# Fitting a minibinder to Snaclec 2

The surface covered by this binder, on Snaclec 2 from the viper Echis ocellatus, combines aromatic side chains on strands with loops that mix hydrophobic, polar and charged residues. A 66-residue minibinder met it mainly through two helices.

Target sequence: GVCCPLGWSGYDQNCYKAFEELMNWADAEKFCTQQHKGSHLVSLHNIAEADFVVKKIVSVLKDGVIWMGLNDVWNECNWGWTDGAQLDYKAWNVESNCFIFKTAENHWSRTDCSGTHSFVCKSPA

Starting binder: STLEEKLEFFVKMIFPEASREEFLKNLDEDTDVFLKQFGISKSKREEVKKELRKVFEKYLKKREAQ

Folding the sequences together gives this model.
């Protein structure tokens, strides 16, 4: 069967773990990548996944505001045009904006990437 | 889920309290965030952007009816 690392909880072929340590976005993402192969800050693709994280993963945290694996800055991988052209402008990475998941309200907000928050790591099972 | 269902989810999560002005200010950036989140080719950006506008307007009307 599908197994998650010790201390991680499974949902729909992914593994999740909450971390109460307060880190800025970049440090939290780096921390997630160091925990387990393929692990990153949590992504949420539908309401059922969001509900699972709210109900089963972040319940151990005092603060229900966590980093998400979303930002409007392209990491190390450039978006290319489908015809292979390189991007000419840096319009989407001029100001780094990151996202938090407000688990009590079950919605997302933009925030400064330099702030510090708890977070959830997500990896393929 | 359909493109519309994904957009409805995204709008509900990102724009729960946004005014039309706030939505439009960030529309290009948020369209790109949506494409990235759902693994959609950048070649569909203008199509998705138009659909995002439609879904937001529907959401805003529901919110204003409250």
């Amino acid at each position: 069967g599908v197994c998650c690392p010790l201390g991680w909880s499974g949902y729909d072929q992914n593994c999740y773990k909450a971390f109460e340590e307060l880190m800025n976005w970049a440090d939290a993402e780096k921390f997630c990548t160091q925990q387990h192969k393929g692990s990153h800050l949590v992504s949420l693709h539908n309401i059922a996944e969001a509900d699972f994280v709210v109900k089963k993963i972040v319940s151990v945290l005092k603060d229900g505001v966590i980093w998400m694996g979303l930002n409007d800055v392209w990491n190390e991988c450039n978006w290319g045009w489908t015809d292979g052209a390189q991007l000419d402008y840096k319009a989407w990475n001029v100001e780094s904006n990151c996202f938090i998941f407000k688990t009590a309200e079950n919605h997302w907000s933009r925030t400064d990437c330099s702030g510090t928050h708890s977070f959830v790591c997500k990896s393929p099972a | 889920s359909t493109l519309e269902e994904k957009l409805e989810f995204f709008v509900k999560m990102i724009f729960p309290e946004a005014s039309r002005e706030e939505f439009l200010k960030n529309l290009d950036e948020d369209t790109d965030v949506f494409l990235k989140q759902f693994g959609i080719s950048k070649s569909k950006r203008e199509e998705v952007k138009k659909e995002l506008r439609k879904v937001f307007e529907k959401y805003l009307k529901k919110r204003e009816a409250q």

On the binder's first helix, F9, F10, M13 and I14 gathered around target W108. On the second, V33 lay against target L70, D72 and F99, while D30 formed a salt bridge with target R110.

Each round applied substitutions to the running best. All structures and outcomes here are computed predictions, untested in the laboratory.

## Round 1: V33→E and K36→S

Together, V33→E and K36→S scored far below the starting design. Valine had filled a largely hydrophobic spot, and lysine had hydrogen-bonded to target N71; the variant could not be placed reliably. A carboxylate beside target L70 and F99 may be costly, though neither substitution was tested alone.

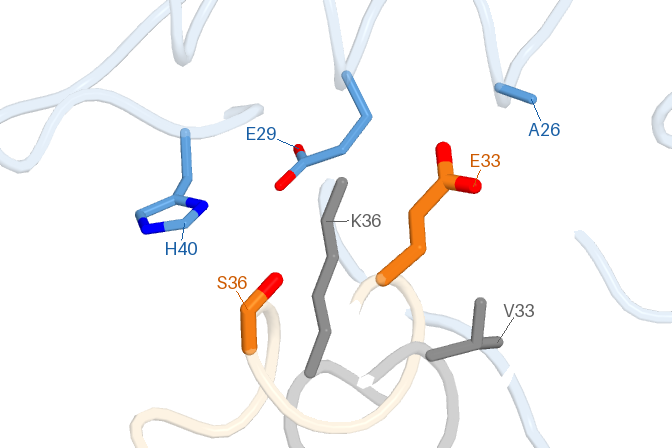
V33→E and K36→S, with the old binder overlaid on the new pose, old side chains in gray, new ones in orange, and target A26, E29 and H40 in blue. Each close-up shows one of several predicted models, with close polar atoms joined by dashes; the text follows the consensus of the predictions, so the two can differ.

## Round 2: F9→M

F9→M was predicted to weaken binding. The phenylalanine had touched target L44, H45, N46, I47 and W108, and with methionine the binding position became uncertain. A flexible chain probably cannot replace the broad ring there.

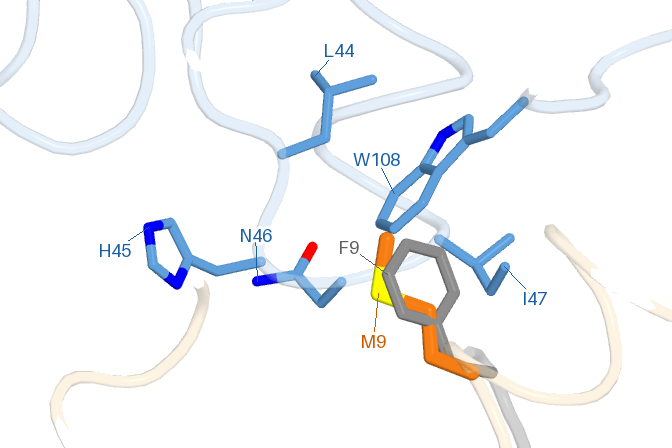
F9→M with target L44, H45, N46, I47 and W108.

## Round 3: K36→L and Q37→L

With K36→L and Q37→L, the modelled interface improved, and both entered the running best. Binder position 36 lost its hydrogen bond to target N71 and found no lasting partner. Position 37 gave up target L70 and a hydrogen bond to the L44 backbone, but kept its hold on H45 and reached W108. Leucine against an aromatic ring could explain the gain, although the pair shares the credit.

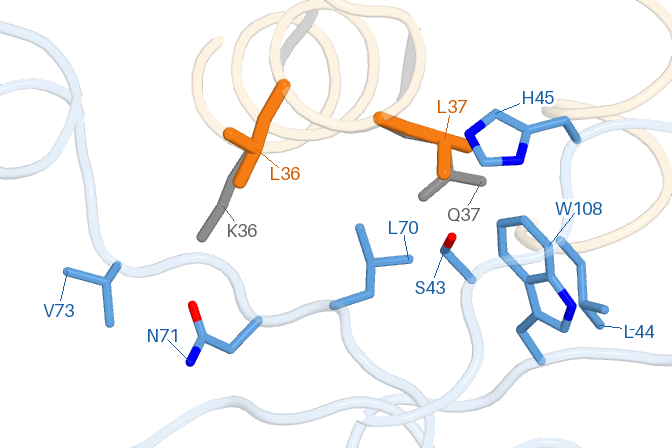
Q37→L and K36→L with target L44, H45, L70, N71 and W108.

## Round 4: K42→N

K42→N was predicted to be harmless but no help, and was not kept. Neither side chain in this binder loop engaged the target steadily. Elsewhere, binder L36 gained contacts while I14 and V33 lost some.

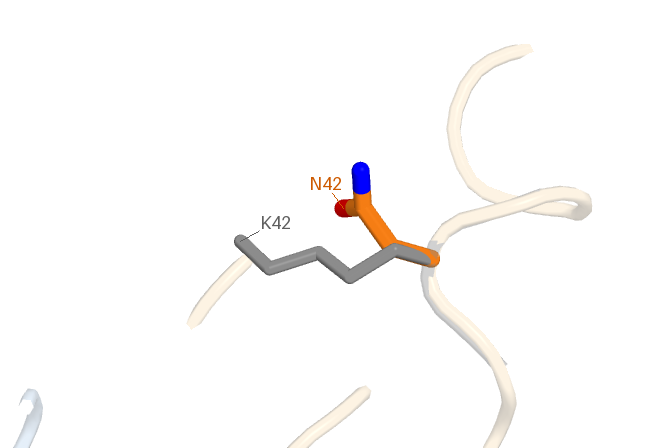
K42→N, with the old binder overlaid on the new pose and no target residue near enough to draw.

## Round 5: D32→Y, F38→S and K42→M

The combination of D32→Y, F38→S and K42→M was predicted to bind far more weakly, and gave no dependable pose. Of the original residues, only F38 had a steady partner, target H45. Losing that ring is a plausible cause, but the other substitutions cannot be excluded.

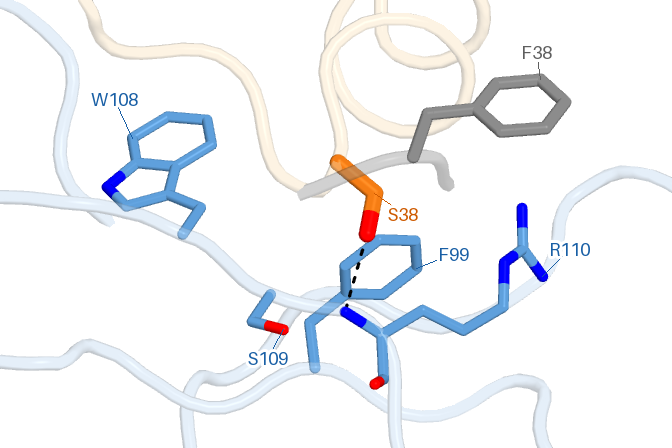
F38→S, with the old binder overlaid on the new pose, and target F99, W108, S109 and R110.

## Round 6: F9→Q, N26→E and D30→L

F9→Q, N26→E and D30→L scored far below the running best. Binder N26 and D30 had both met target R110, and the new contacts could not be established. The variant removed an aromatic anchor and a salt-bridging aspartate at once, so either helix may have suffered.

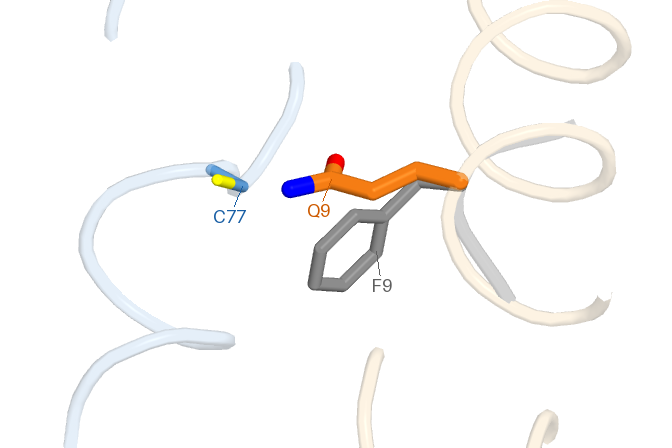
F9→Q, with the old binder overlaid on the new pose, and target C77.

## Round 7: E29→N

E29→N left predicted binding about level and was set aside. Glutamate had only grazed target D72 and R110, whereas neutral asparagine settled against D72. Binder D32, L36 and K42 picked up target W74 as V33 lost D72, with no net benefit.

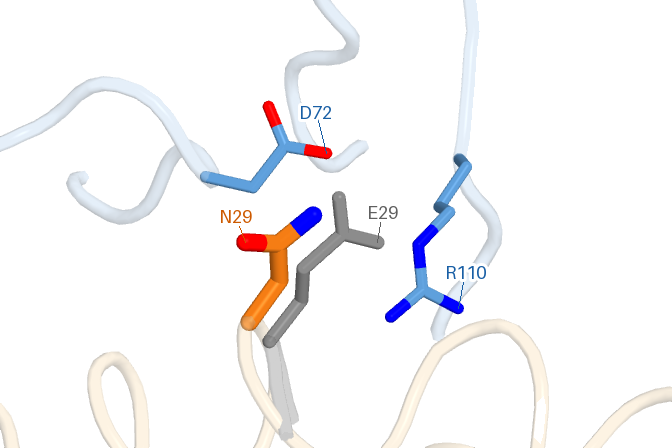
E29→N with target D72 and R110.

## Round 8: D30→Y

The modelled interface deteriorated with D30→Y. Tyrosine lay against target F99 and R110 and hydrogen-bonded to the arginine, but the salt bridge was gone. Even a new bridge from binder E29 to R110 did not compensate, suggesting that the negative charge is best placed at position 30.

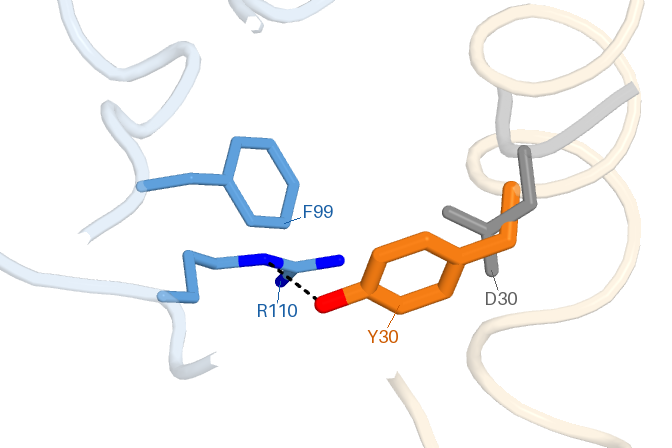
D30→Y with target F99 and R110.

## Round 9: V33→F

V33→F was predicted to be very harmful. Valine had rested against target L70 and D72, while the phenylalanine variant found no convincing fit. The ring is probably too large for this space.

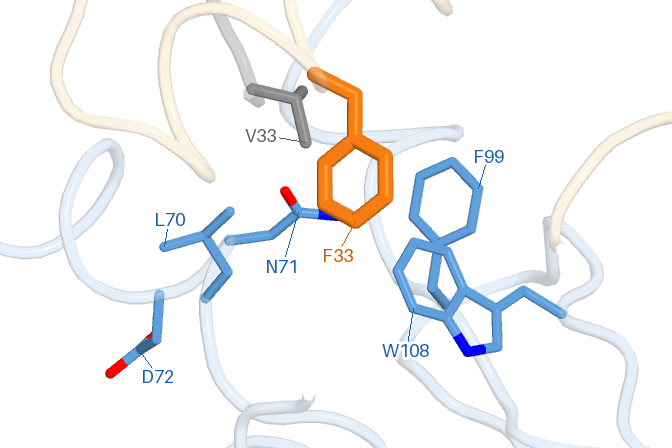
V33→F with target L70, N71, D72, F99 and W108.

## Round 10: L36→R

L36→R was predicted to strengthen binding and joined the running best. Where leucine had lacked a steady contact, arginine hydrogen-bonded to the backbone of target N71. Its long side chain, tipped with hydrogen-bond donors, seems suited to reaching this polar loop.

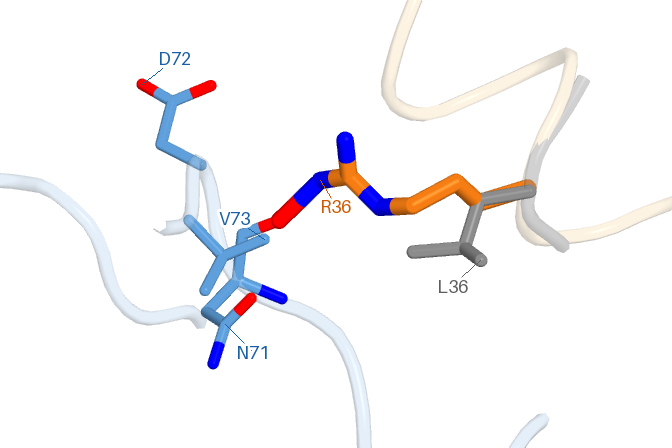
L36→R with target N71, D72 and V73.

## Round 11: V33→L and K42→R

Pairing V33→L with K42→R gave a design that scored below the running best. Leucine retained valine's contacts with target L70 and F99, and binder position 42 moved from brushing target E76 to lying against W79. Binder N26 lost target R110 amid other shifts, but these contacts do not single out a cause.

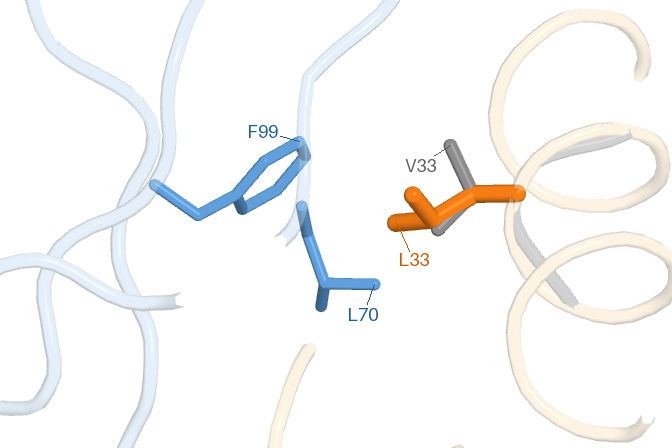
V33→L, with the old binder overlaid on the new pose, and target L70 and F99.

## Round 12: I14→M, D32→N and L37→Q

I14→M, D32→N and L37→Q made little predicted difference and were not adopted. Methionine kept isoleucine's contacts with target F99 and W108, asparagine gained W74, and glutamine regained its bond to the L44 backbone while losing W108. The effects may have been small, or may have cancelled.

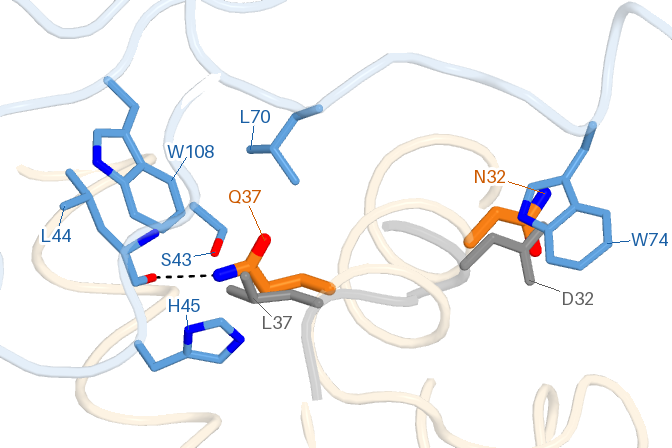
L37→Q and D32→N with target L44, H45, L70, W74 and W108.

## Round 13: D32→N, F38→Y and K42→R

With D32→N, F38→Y and K42→R, the design was predicted to bind slightly more tightly, and all three were carried forward. Tyrosine preserved the ring contact with target H45 and added a hydrogen bond to its backbone. Arginine turned a marginal contact with target E76 into a salt bridge, and previously unengaged position 32 just reached target W74. The polar links may explain the small gain, though none was isolated.

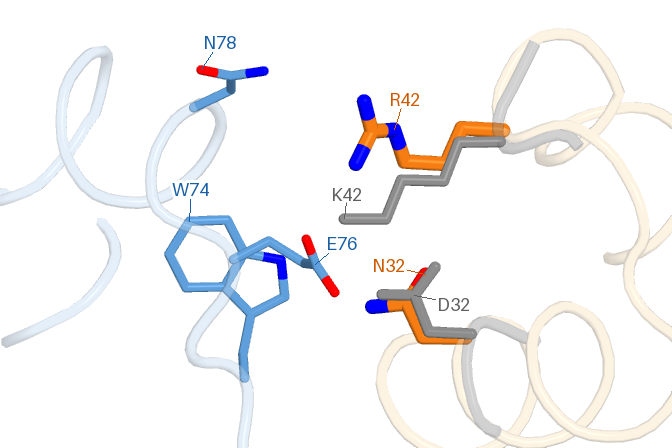
K42→R and D32→N with target W74, E76 and N78.

## Round 14: P16→Y and N26→R

P16→Y and N26→R scored about even with the running best, which stayed in place. Tyrosine kept proline's contact with target H107 and hydrogen-bonded to S109. Arginine put a positive charge beside target R110, where asparagine had rested, so repulsion may have offset the new bond.

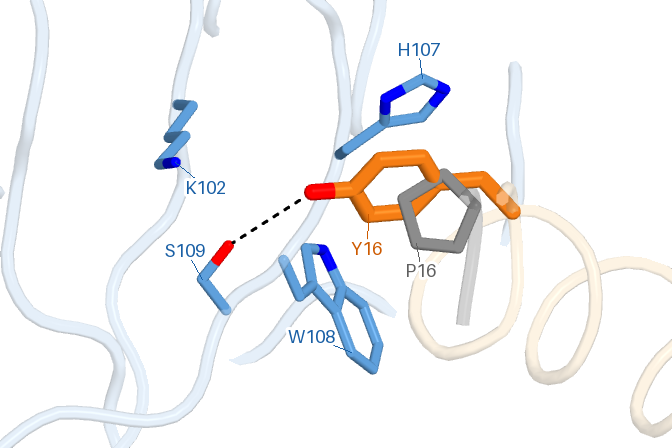
P16→Y with target K102, H107, W108 and S109.

## Round 15: E29→N and V33→L

Combining E29→N and V33→L was predicted to weaken binding. Binder position 29 remained peripheral, while leucine kept target L70, D72 and F99 and added N71. Since E29→N had been neutral earlier, suspicion fell on leucine despite its extra contact.

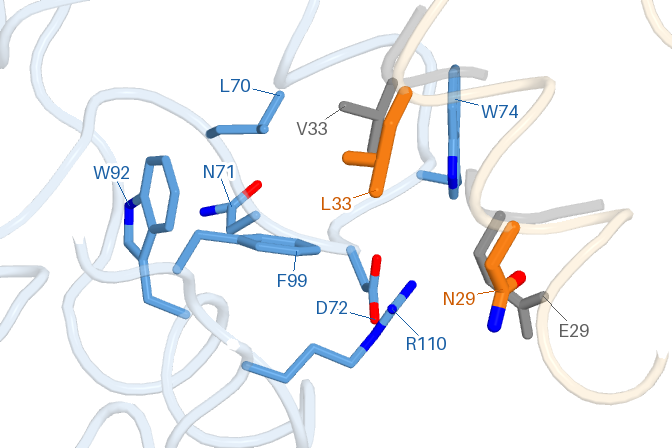
V33→L and E29→N with target L70, N71, D72, W74, F99 and R110.

## Round 16: K25→R and L37→R

The modelled interface deteriorated sharply with K25→R and L37→R, leaving no trustworthy placement. Binder K25 had only skimmed target E95, but L37 had nestled among H45, L70 and W108. Forcing a long, charged side chain into that mostly hydrophobic site is the likelier problem.

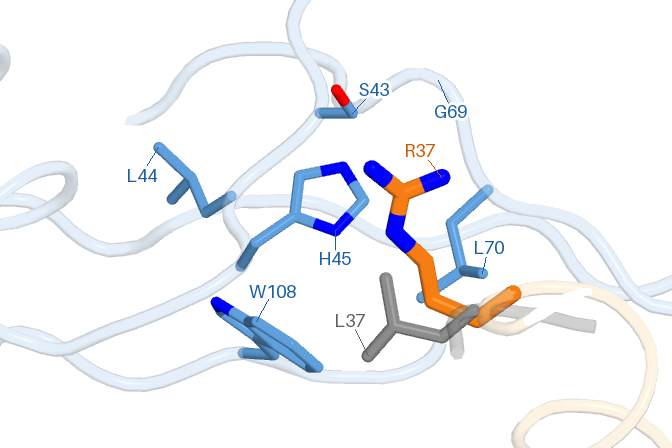
L37→R with target L44, H45, L70 and W108.

## Round 17: V33→L

On its own, V33→L scored below the running best. Leucine held target L70 and F99 but lost D72. That contact had survived in round 15, so shape is the more consistent explanation: compact valine appears to fit where longer side chains do not.

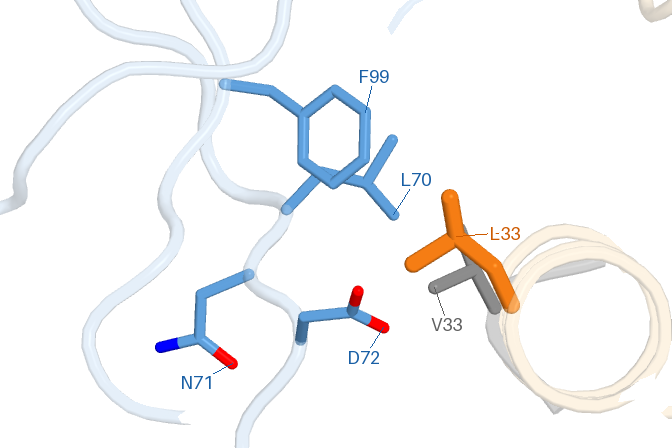
V33→L with target L70, N71, D72 and F99.

## Round 18: E29→N

E29→N was again predicted to be harmless, and the running best was unchanged. The position traded a glancing contact with target R110 for one with W74 and stayed near D72. New contacts from binder L35, R36 and R42 to target W79 brought no clear advantage.

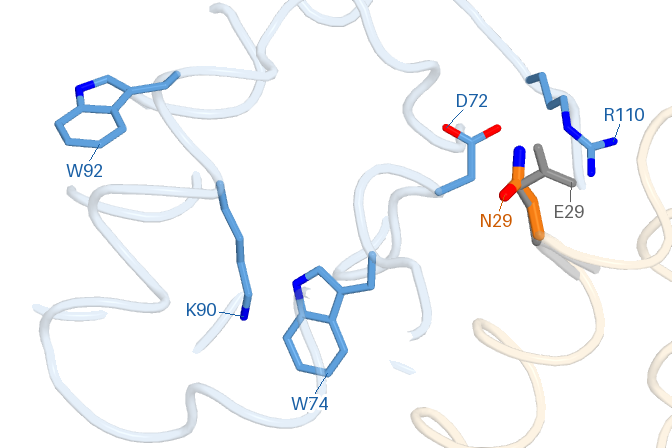
E29→N with target D72, W74, K90, W92 and R110.

## What this target wants from a binder

The best design came from round 13 and differed from the start by D32→N, K36→R, Q37→L, F38→Y and K42→R. It scored far above the starting design, with moderate confidence in its predicted interface.

Final binder: STLEEKLEFFVKMIFPEASREEFLKNLDEDTNVFLRLYGISRSKREEVKKELRKVFEKYLKKREAQ

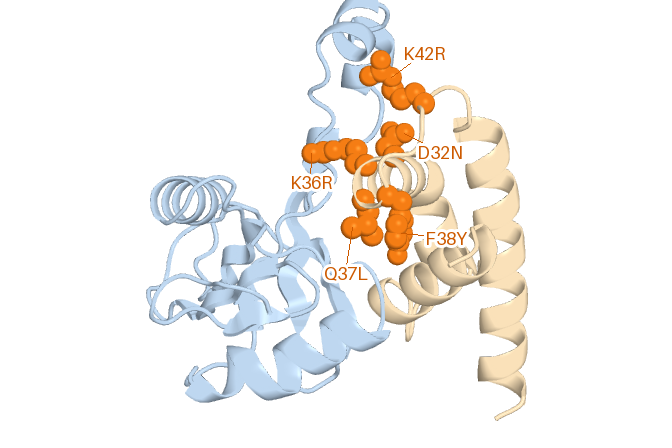
The final complex, with the target in pale blue, the binder in pale orange and side chains that differ from the start as orange spheres.

The predictions favor a hydrophobic center around target W108, supplied by binder F9, F10, M13, I14 and L37, with a backbone hydrogen bond from M13. Single substitutions support an aromatic ring at position 9 and a small valine at 33. Leucine suits position 37, although glutamine appeared tolerable.

Around that center, they favor matched polar partners: binder D30 for target R110, and binder R36 for target N71. Binder Y38 against target H45 and binder R42 against target E76 have more modest support, as part of one combined change.

The predictions argue against enlarging position 33, removing the ring at 9, or trading the charge at 30 for bulk. Less directly, they warn against a charge at 33 or 37 and against losing the ring at 38. Extra contacts at the rim were not enough by themselves to improve predicted binding.